# Mutating a nanobody against a bacterial phytanoyl-CoA dioxygenase

Target, a bacterial phytanoyl-CoA dioxygenase: MQEARADFEVVAAGDVARAVSLFHRDGFVLLADALTADQLQFARQGADRVVAEQTAAIALDKANRGYARYSFGQQIQHPEWTQLVDLPPVLDVVTAIWDSDDLTCSGGGGDYSLPGARIQHLHGDIGEFLHDPQGRTVTADLPTPFIVVNYPMVDFRRENGATRFIPCTQRNRQPPPKLEDEPEWMRQSIVRAPAGAALIRDVRTWHGGTANLSQETRVMTSVGYYAPWFRRPGVDPCIPRGLYEQLSERGQRWSQALVLDS

Starting binder, a 120-residue nanobody: QVQLVESGGALVQPGGSLRLSCAASGFDSDELYTSWYRQAPGKEREWVAAIEAEGSETSYEDSVKGRFTISRDDARNTVYLQMNSLKPEDTAVYYCARLVRKDSRVQPYWGQGTQVTVSS

Predicted starting complex, target first:
């Protein structure tokens, strides 16, 4: 039985080998200083705008991730998210994880929880999709198909609804336990991430938002990436051509499915 | 009209015990959580523990887990913080805070605080 950690290791930017090692071990890795101060401030401006708009329009009991818990939805078309497509400290790790730079950006958004949000059940972000009739191969047997990078916009703390992650679950064939059956250490397995870090994760790793017991909104943005062999429907063009052209050469290649013709 | 009143703060020796009370009155909205916070001189206020309004779910800051117990008495509309094995580091003003649902919003309320001093 694994004990809860006091804190997960925060890997220094540039230590790609260590980050890749932890990602393969745990199903996620926390990378320090992924955003510069200016990039973080700009990302926060975008996040704050959408939070204000959505909470004005959508009551807490109608929030789309449960009471007081919202998804940003697709935001990659806005420059505050588009800037996140190729952050070299982060994407150097992502490309090393796959040993390939032939990946696809699936879009960007994230989640936020307001004070009063309840704990979520543990889950992975994709279900079984191989459906092998002989039962020999399941989705958990695959190399990482889909990575999401989460960017905390505030410091994640125990009381403000920091996300919890259960290490070593990205390849687990069994479903996560129901909330009432969870051992105590799983409830306490939170990621204490400073604002401006990056949480690079296999989407199969068991995770869930914790209760927001504080008086502040816990905000994180995200960008998603598919392995070269993985695709899902719903990647629709949305990035204006002019903004797309400001991306790096590899950022343009990764985002080609998202760019509008004009 | 709406009030949270803390009591029970005192001077106590290291290793001692103390029970704080947070009495709530005038609330006509759904409680979500009641929490204890503390603030040592010259430090930022920090969260200590929380209890859900319904059910028995509790949460604790790592430094107090195993020593402090949060509980509630719904008949008296009071939340308690039992503090055992007190250390000089626990010296602070302790505040009770409650989050309530009011209409479609969450509204926080604070008490005035009670002083806990742990020293020889």
């Amino acid at each position: 039985m694994q004990e809860a950690r006091a804190d997960f290791e925060v890997v220094a930017a540039g230590d790609v080998a260590r980050a890749v090692s932890l990602f393969h071990r745990d199903g996620f890795v926390l990378l320090a200083d992924a955003l510069t101060a200016d990039q973080l401030q700009f990302a926060r401006q975008g996040a704050d705008r959408v939070v204000a708009e959505q909470t004005a329009a959508i009551a807490l009991d109608k929030a789309n991730r449960g009471y007081a818990r919202y998804s940003f939805g697709q935001q990659i078309q806005h420059p505050e998210w588009t800037q996140l497509v190729d952050l070299p400290p982060v994407l150097d790790v992502v490309t090393a994880i796959w040993d390939s730079d032939d990946l696809t950006c699936s879009g960007g958004g994230g989640d936020y929880s307001l004070p009063g949000a309840r704990i979520q059940h543990l889950h992975g972000d994709i279900g079984e999709f191989l459906h092998d009739p002989q039962g020999r191969t399941v989705t958990a047997d695959l190399p990482t198909p889909f990575i999401v990078v989460n960017y905390p916009m505030v410091d994640f703390r125990r009381e403000n609804g920091a996300t919890r992650f259960i290490p070593c679950t990205q390849r687990n064939r069994q479903p996560p336990p129901k909330l009432e059956d969870e051992p105590e250490w799983m409830r306490q397995s939170i990621v204490r991430a400073p604002a401006g870090a990056a949480l690079i994760r296999d989407v199969r790793t068991w995770h869930g938002g914790t209760a927001n017991l504080s008086q502040e909104t816990r905000v994180m943005t995200s960008v998603g990436y598919y392995a070269p062999w993985f695709r899902r429907p719903g990647v629709d063009p949305c990035i204006p051509r002019g903004l797309y052209e400001q991306l790096s050469e590899r950022g343009q290649r990764w985002s080609q499915a998202l760019v509008l013709d004009s | 009209q709406v009030q949270l009143v803390e009591s029970g703060g005192a001077l106590v020796q290291p290793g001692g015990s103390l029970r704080l009370s947070c009495a709530a009155s005038g609330f006509d909205s759904d409680e979500l959580y009641t929490s204890w916070y503390r603030q040592a001189p010259g430090k930022e206020r920090e969260w200590v523990a929380a209890i859900e309004a319904e059910g028995s779910e509790t949460s604790y800051e790592d430094s107090v887990k195993g020593r402090f117990t949060i509980s509630r008495d719904d008949a008296r509309n009071t939340v308690y913080l039992q503090m055992n094995s007190l250390k000089p580091e626990d010296t602070a003003v302790y505040y009770c805070a409650r989050l309530v649902r009011k209409d479609s919003r969450v509204q926080p309320y604070w008490g005035q605080g009670t002083q806990v001093t742990v020293s020889s």

The site consists mostly of target loops, including Leu114 to Ile119, Arg158 to Glu159 and Ala211 to Gln215. In the starting complex, binder Tyr33, Trp47 and Ala50 gather around target Leu213, while binder Glu57 and Asp62 form salt bridges with target Arg187 and Arg192, respectively. The binder's third variable loop, CDR3, reaches target Tyr67, Pro115 and Gln215.

All structures here are predicted, and binding outcomes are computed from them rather than measured. Each mutant is compared with the parent sequence, meaning the best design so far. Numbering is sequential along each chain and follows no antibody scheme.

## Mutant 1: E52D

Is E52D deleterious to binding of the target?

Prediction: No; it is advantageous. In CDR2, Glu52 only grazes target Arg118, whereas Asp52 forms a salt bridge with it. The shorter side chain probably positions the same negative charge better. E52D joins the parent sequence.

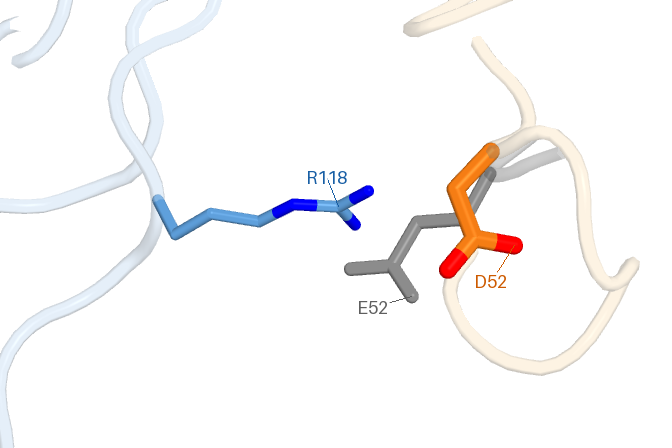
E52D beside target Arg118, with the old side chain gray, the new one orange and target residues blue. These views use one predicted model apiece and draw its polar contacts as dashes; the text counts only contacts that most of the models share.

## Mutant 2: L32I

Does L32I cost us anything in binding?

Prediction: Yes, some binding is lost. This CDR1 residue trades contact with target Tyr67 for target Gly116. Isoleucine branches closer to the backbone, which may fit less well in this pose. The parent keeps Leu32.

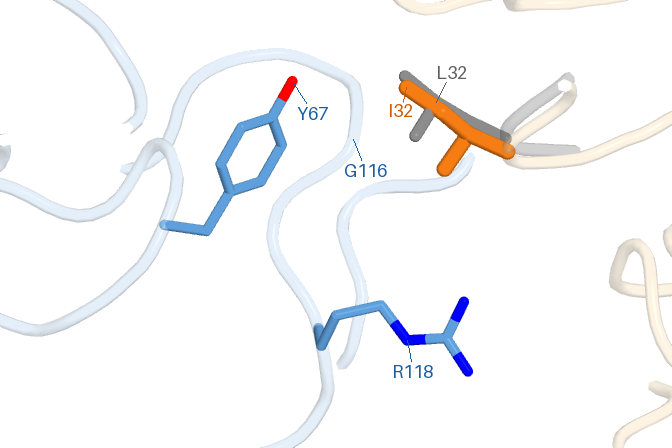
L32I with target Tyr67, Gly116 and Arg118.

## Mutant 3: R101Y

Would you expect R101Y to destabilise the complex?

Prediction: No, stability likely stays about the same. In CDR3, Arg101 rests against target Tyr67, and tyrosine also reaches target Leu60. The added contact brings no evident benefit, so Arg101 stays.

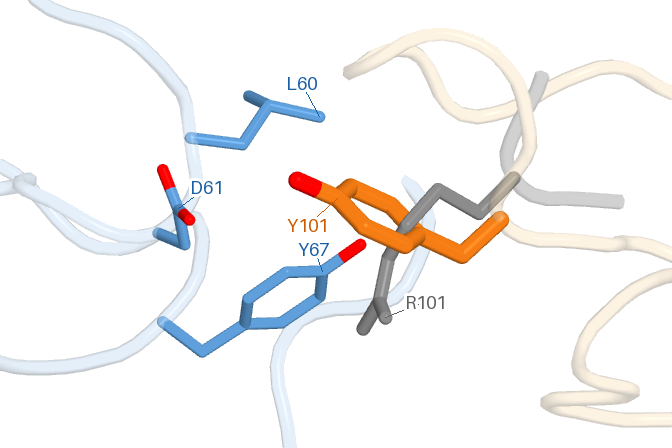
R101Y with target Leu60, Asp61 and Tyr67.

## Mutant 4: S35G

Is the effect of S35G on affinity enhancing, neutral or detrimental?

Prediction: Strongly detrimental. Ser35 in CDR1 only brushes target Leu213, yet the mutant cannot be placed reliably on the target. So slight a contact does not explain this; glycine may loosen the binder's backbone. Ser35 stays.

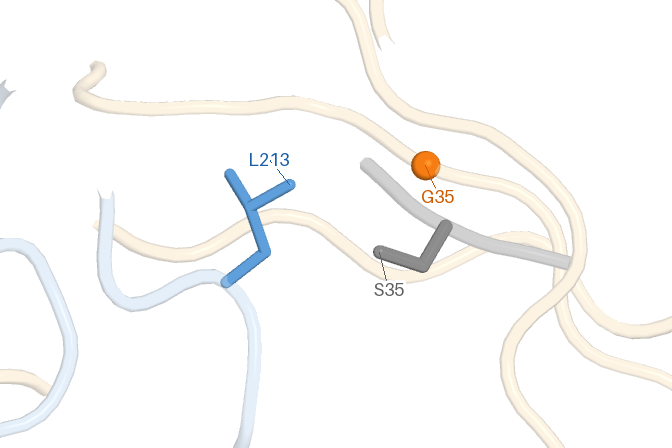
S35G beside target Leu213.

## Mutant 5: Y33G, E54A and S104R

Are Y33G, E54A and S104R together deleterious to binding?

Prediction: Yes, severely. In the parent, Tyr33 (CDR1) lies against target Gly116 and Leu213, while Glu54 (CDR2) and Ser104 (CDR3) skim target Arg118 and Leu60, respectively. The mutant has no dependable binding arrangement. No single mutation can be blamed, and none is kept.

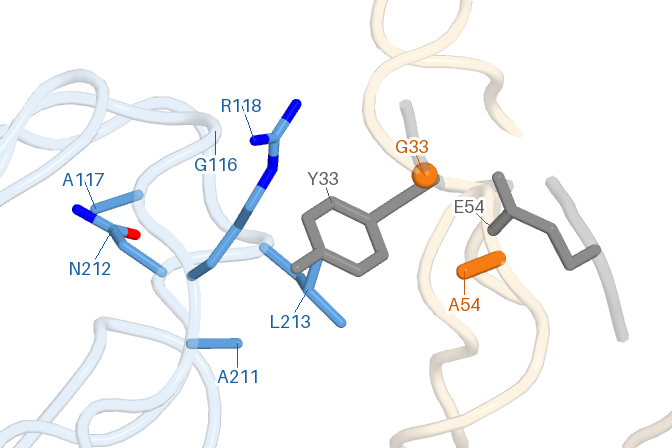
Y33G and E54A with target Gly116, Arg118 and Leu213.

## Mutant 6: D52R

Does D52R cost us any binding?

Prediction: Yes, a great deal. Binder Asp52 pairs with target Arg118; with arginine in its place, no convincing complex emerges. Repulsion between the positive charges is a plausible cause, as is added bulk. Asp52 stays.

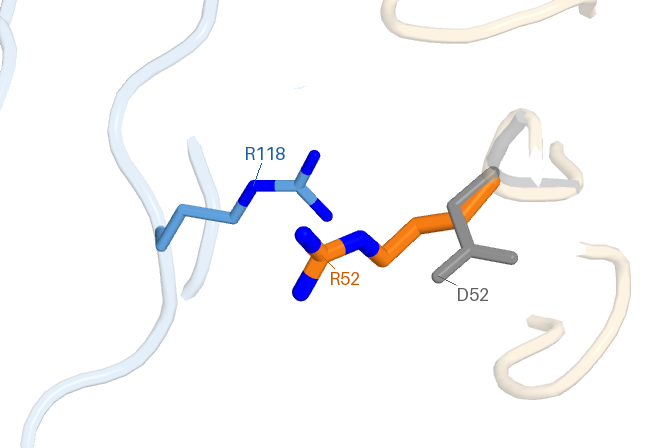
D52R laid onto the parent's pose, beside target Arg118.

## Mutant 7: Y33L

Would you expect Y33L to destabilise the complex?

Prediction: Yes, it is likely much less stable. Binder Tyr33 meets target Gly116 and Leu213, but the leucine mutant finds no clear pose. Although hydrophobic, branched leucine may fit poorly where a flat ring sits. The parent is unchanged.

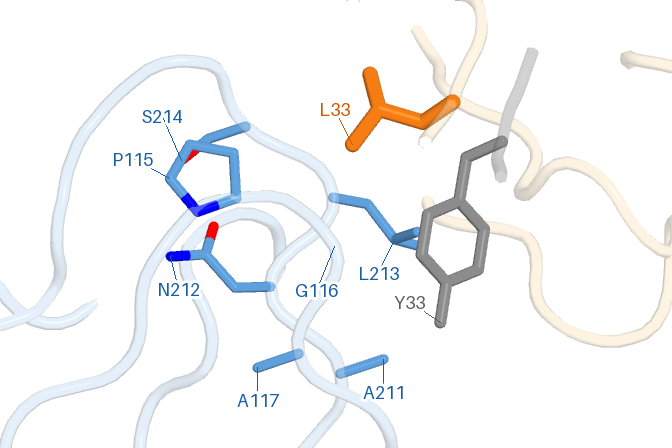
Y33L with target Gly116, Ala117 and Leu213.

## Mutant 8: S35T

How would you classify S35T for affinity: enhancing, neutral or detrimental?

Prediction: Detrimental. Both side chains make only marginal contact with target Leu213, so the contacts offer no explanation. With glycine also disfavored, serine may best suit the binder's local structure, and it stays.

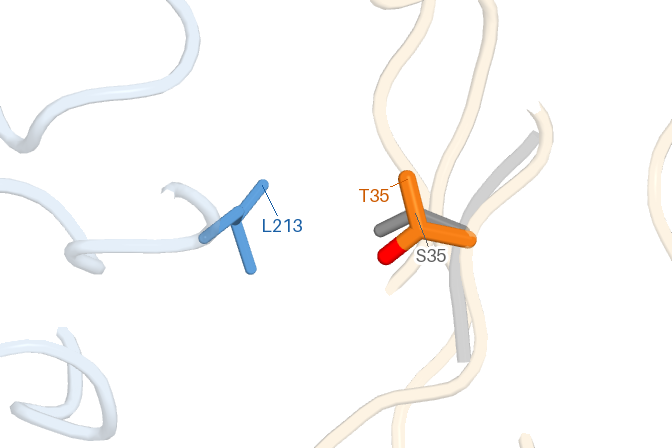
S35T beside target Leu213.

## Mutant 9: Y33A

Is Y33A deleterious to binding?

Prediction: No; it is advantageous. Alanine keeps the contact with target Leu213 but gives up target Gly116, and the pose shifts. Binder Leu32 now meets target Pro115, and binder Glu57 gains target Ile119 and Ala211. Meanwhile, binder Arg101 leaves target Tyr67, and binder Trp110 leaves target Gln215.

A methyl group may let the binder settle in a way that leucine cannot. Glycine lacks that methyl, though it appears only alongside other mutations. Y33A joins the parent sequence.

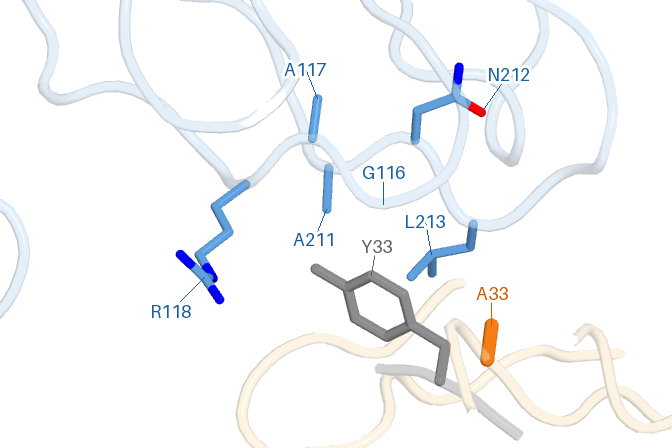
Y33A with target Gly116, Ala211 and Leu213.

## Mutant 10: D52F

Does D52F cost us anything in binding?

Prediction: Yes, much binding is lost. In the shifted pose, binder Asp52 merely grazes target Leu213, yet phenylalanine leaves the binder's placement uncertain. The ring may be too bulky, or negative charge may still help near target Arg118. Asp52 stays.

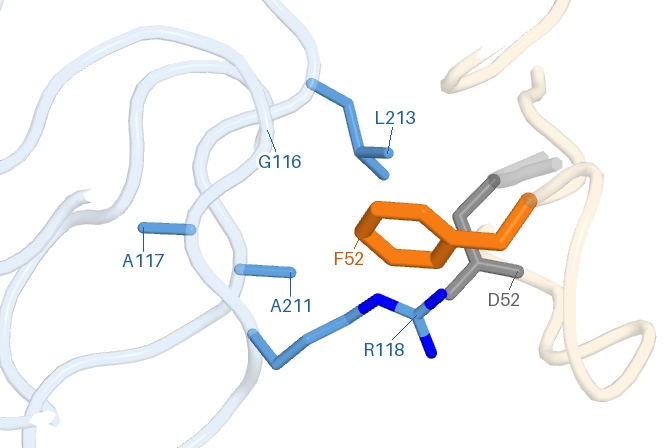
D52F with target Arg118, Ala211 and Leu213.

## Mutant 11: L32I

Would you expect L32I to destabilise the complex of the current parent?

Prediction: No, the complex is likely stabilised. Leucine and isoleucine both touch target Pro115, so contacts alone do not explain the gain. The same mutation is unfavorable beside binder Tyr33, which suggests that the shifted pose suits isoleucine's shape. A rejected mutation can thus deserve another try once its neighbour changes. L32I is carried forward.

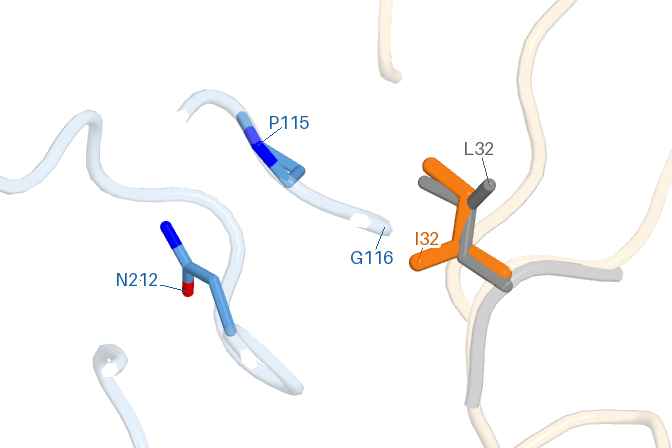
L32I with target Pro115, Gly116 and Asn212.

## Mutant 12: I32V, A33F and V106T

Are I32V, A33F and V106T together enhancing, neutral or detrimental for affinity?

Prediction: Strongly detrimental. Binder Phe33 extends beyond target Leu213 to Pro115 and Ser214, and the pose shifts. Binder Val32 loses target Pro115 and only skims Gly116, while Thr106 in CDR3 loses valine's hold on target Pro115 and Gln215.

Binder Leu99 gains target Pro115, but binder Glu57 leaves target Ile119 and Ala211, and binder Ser59 loses its hydrogen bond to target Arg158. The large ring may displace its neighbours, though its effect is not isolated. The parent is unchanged.

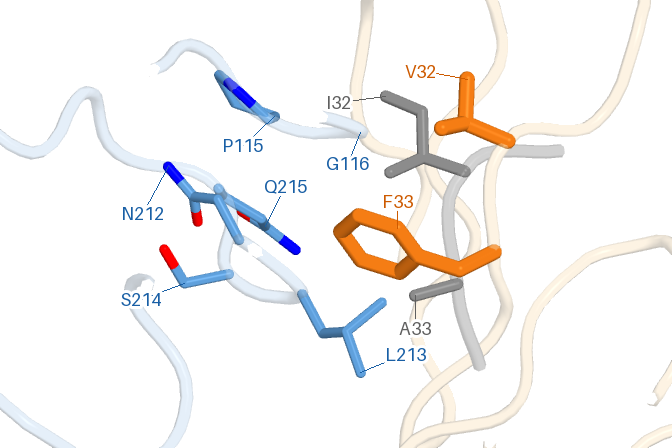
A33F and I32V with target Pro115, Gly116, Leu213 and Ser214.

## Mutant 13: E57L

Is E57L deleterious to binding?

Prediction: Yes, highly deleterious. Glu57 in CDR2 lies along target Ile119 and Ala211 and pairs with target Arg187. Leucine retains only the Ile119 contact, and binder Val106 loses target Gln215. This position seems to need both reach and negative charge, so Glu57 stays.

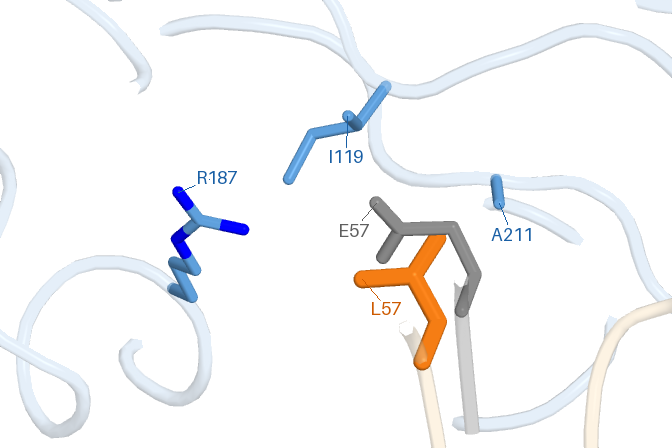
E57L with target Ile119, Arg187 and Ala211.

## Mutant 14: D30K, L99Y and V106A

Do D30K, L99Y and V106A together cost us any binding?

Prediction: No, they gain binding. Position 30 in CDR1 has no stable target contact before or after. In CDR3, position 99 still meets target Ser214 and Gln215, and position 106 still meets target Pro115 and Gln215. These unchanged partners leave the gain unexplained, and no mutation can be credited alone. All three join the parent sequence.

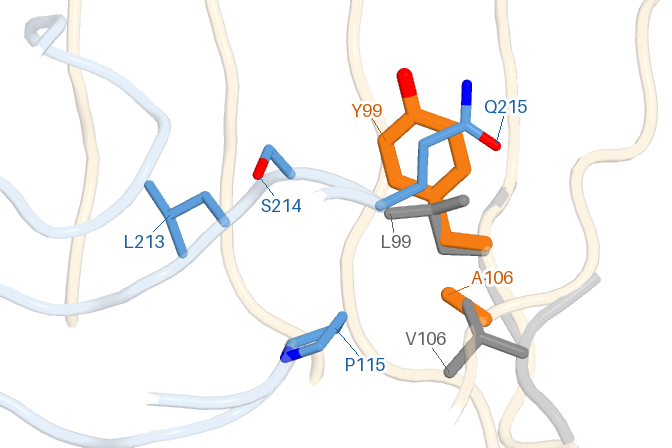
L99Y and V106A with target Pro115, Ser214 and Gln215.

## Mutant 15: Y99E, R101L and S104Y

Would you expect Y99E, R101L and S104Y together to destabilise the complex?

Prediction: Yes, likely by a large margin. In the parent's CDR3, Tyr99 meets target Ser214 and Gln215, and Ser104 touches target Thr55. Binder Arg101 contacts target Leu60 and hydrogen-bonds to the backbone of target Pro115, which a leucine side chain cannot do. The mutant has no trustworthy pose, and the three effects cannot be separated. None is kept.

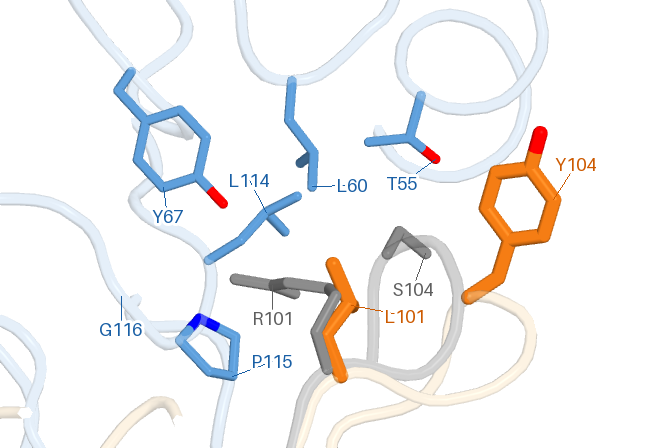
S104Y and R101L laid onto the parent's pose, with target Thr55, Leu60 and Pro115.

## Mutant 16: S59D

Is S59D enhancing, neutral or detrimental for affinity?

Prediction: Strongly detrimental. Ser59 in CDR2 hydrogen-bonds to the backbone of target Arg158. Aspartate instead leans against that arginine and forms a salt bridge. The new pairing may not repay the lost hydrogen bond and the cost of stripping water from a charge. Ser59 stays.

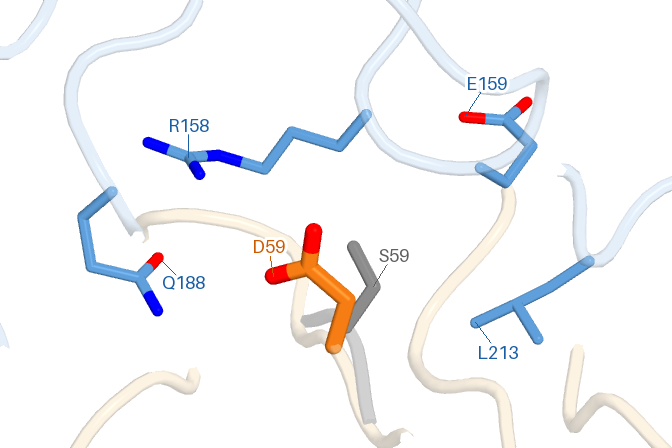
S59D with target Arg158, Glu159, Gln188 and Leu213.

## Mutant 17: P108W

Is P108W deleterious to binding?

Prediction: Yes, severely. Pro108 in CDR3 touches target Gln215, and tryptophan adds a hydrogen bond to that contact. Binder Tyr99 gains target Pro115, but binder Ala106 loses both target Pro115 and Gln215. Extra bulk or the loss of proline's rigidity may rearrange the loop. Pro108 stays.

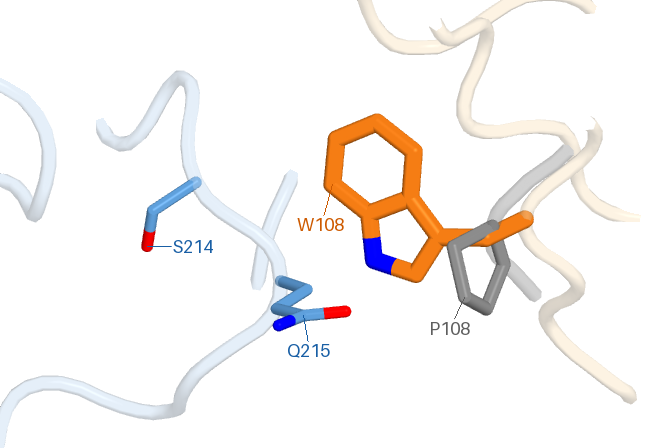
P108W with target Ser214 and Gln215.

## The final design and what the target wants

The best design is mutant 14, which carries D30K, L32I, Y33A, E52D, L99Y and V106A and is predicted to bind far better than the starting nanobody.

Final sequence: QVQLVESGGALVQPGGSLRLSCAASGFDSKEIATSWYRQAPGKEREWVAAIDAEGSETSYEDSVKGRFTISRDDARNTVYLQMNSLKPEDTAVYYCARYVRKDSRAQPYWGQGTQVTVSS

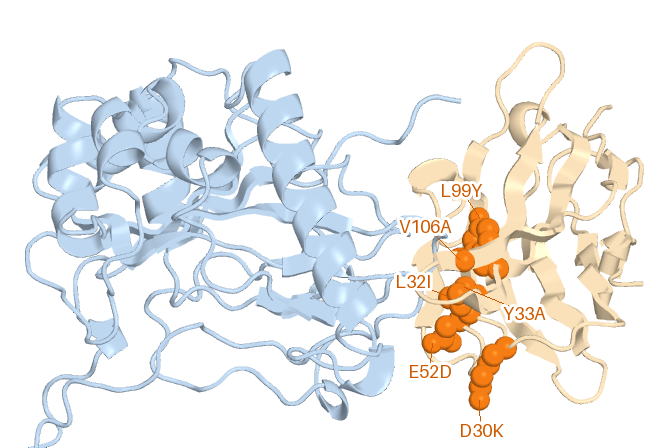
The whole final complex, with the target pale blue, the binder pale orange and side chains that differ from the start as orange spheres.

The predictions favor a close fit around target Leu213 and Pro115. Small binder residues Ala33 and Ala50 meet the leucine, while binder Ile32 and Ala106 meet the proline, with Ile32 favored only once Ala33 is present. Binder Tyr99 and Pro108 lie against target Gln215, and binder Arg101 donates a hydrogen bond to the target backbone.

Near the target's arginines, the models favor precisely placed polar groups: binder Glu57 for target Arg187, and neutral binder Ser59 for the backbone of target Arg158. Framework residues, untested by mutation, also contribute: Trp47 meets target Arg158 and Glu159, Asp62 pairs with target Arg158 and Arg192 despite lying near target Asp7, and Lys65 hydrogen-bonds to target Gln188.

The predictions also favor keeping binder Ser35 and Asp52, although neither is a major final contact. They argue against leucine at binder positions 33 or 57, glycine or threonine at 35, arginine or phenylalanine at 52, aspartate at 59 and tryptophan at 108. Any new contact should be weighed against those it displaces.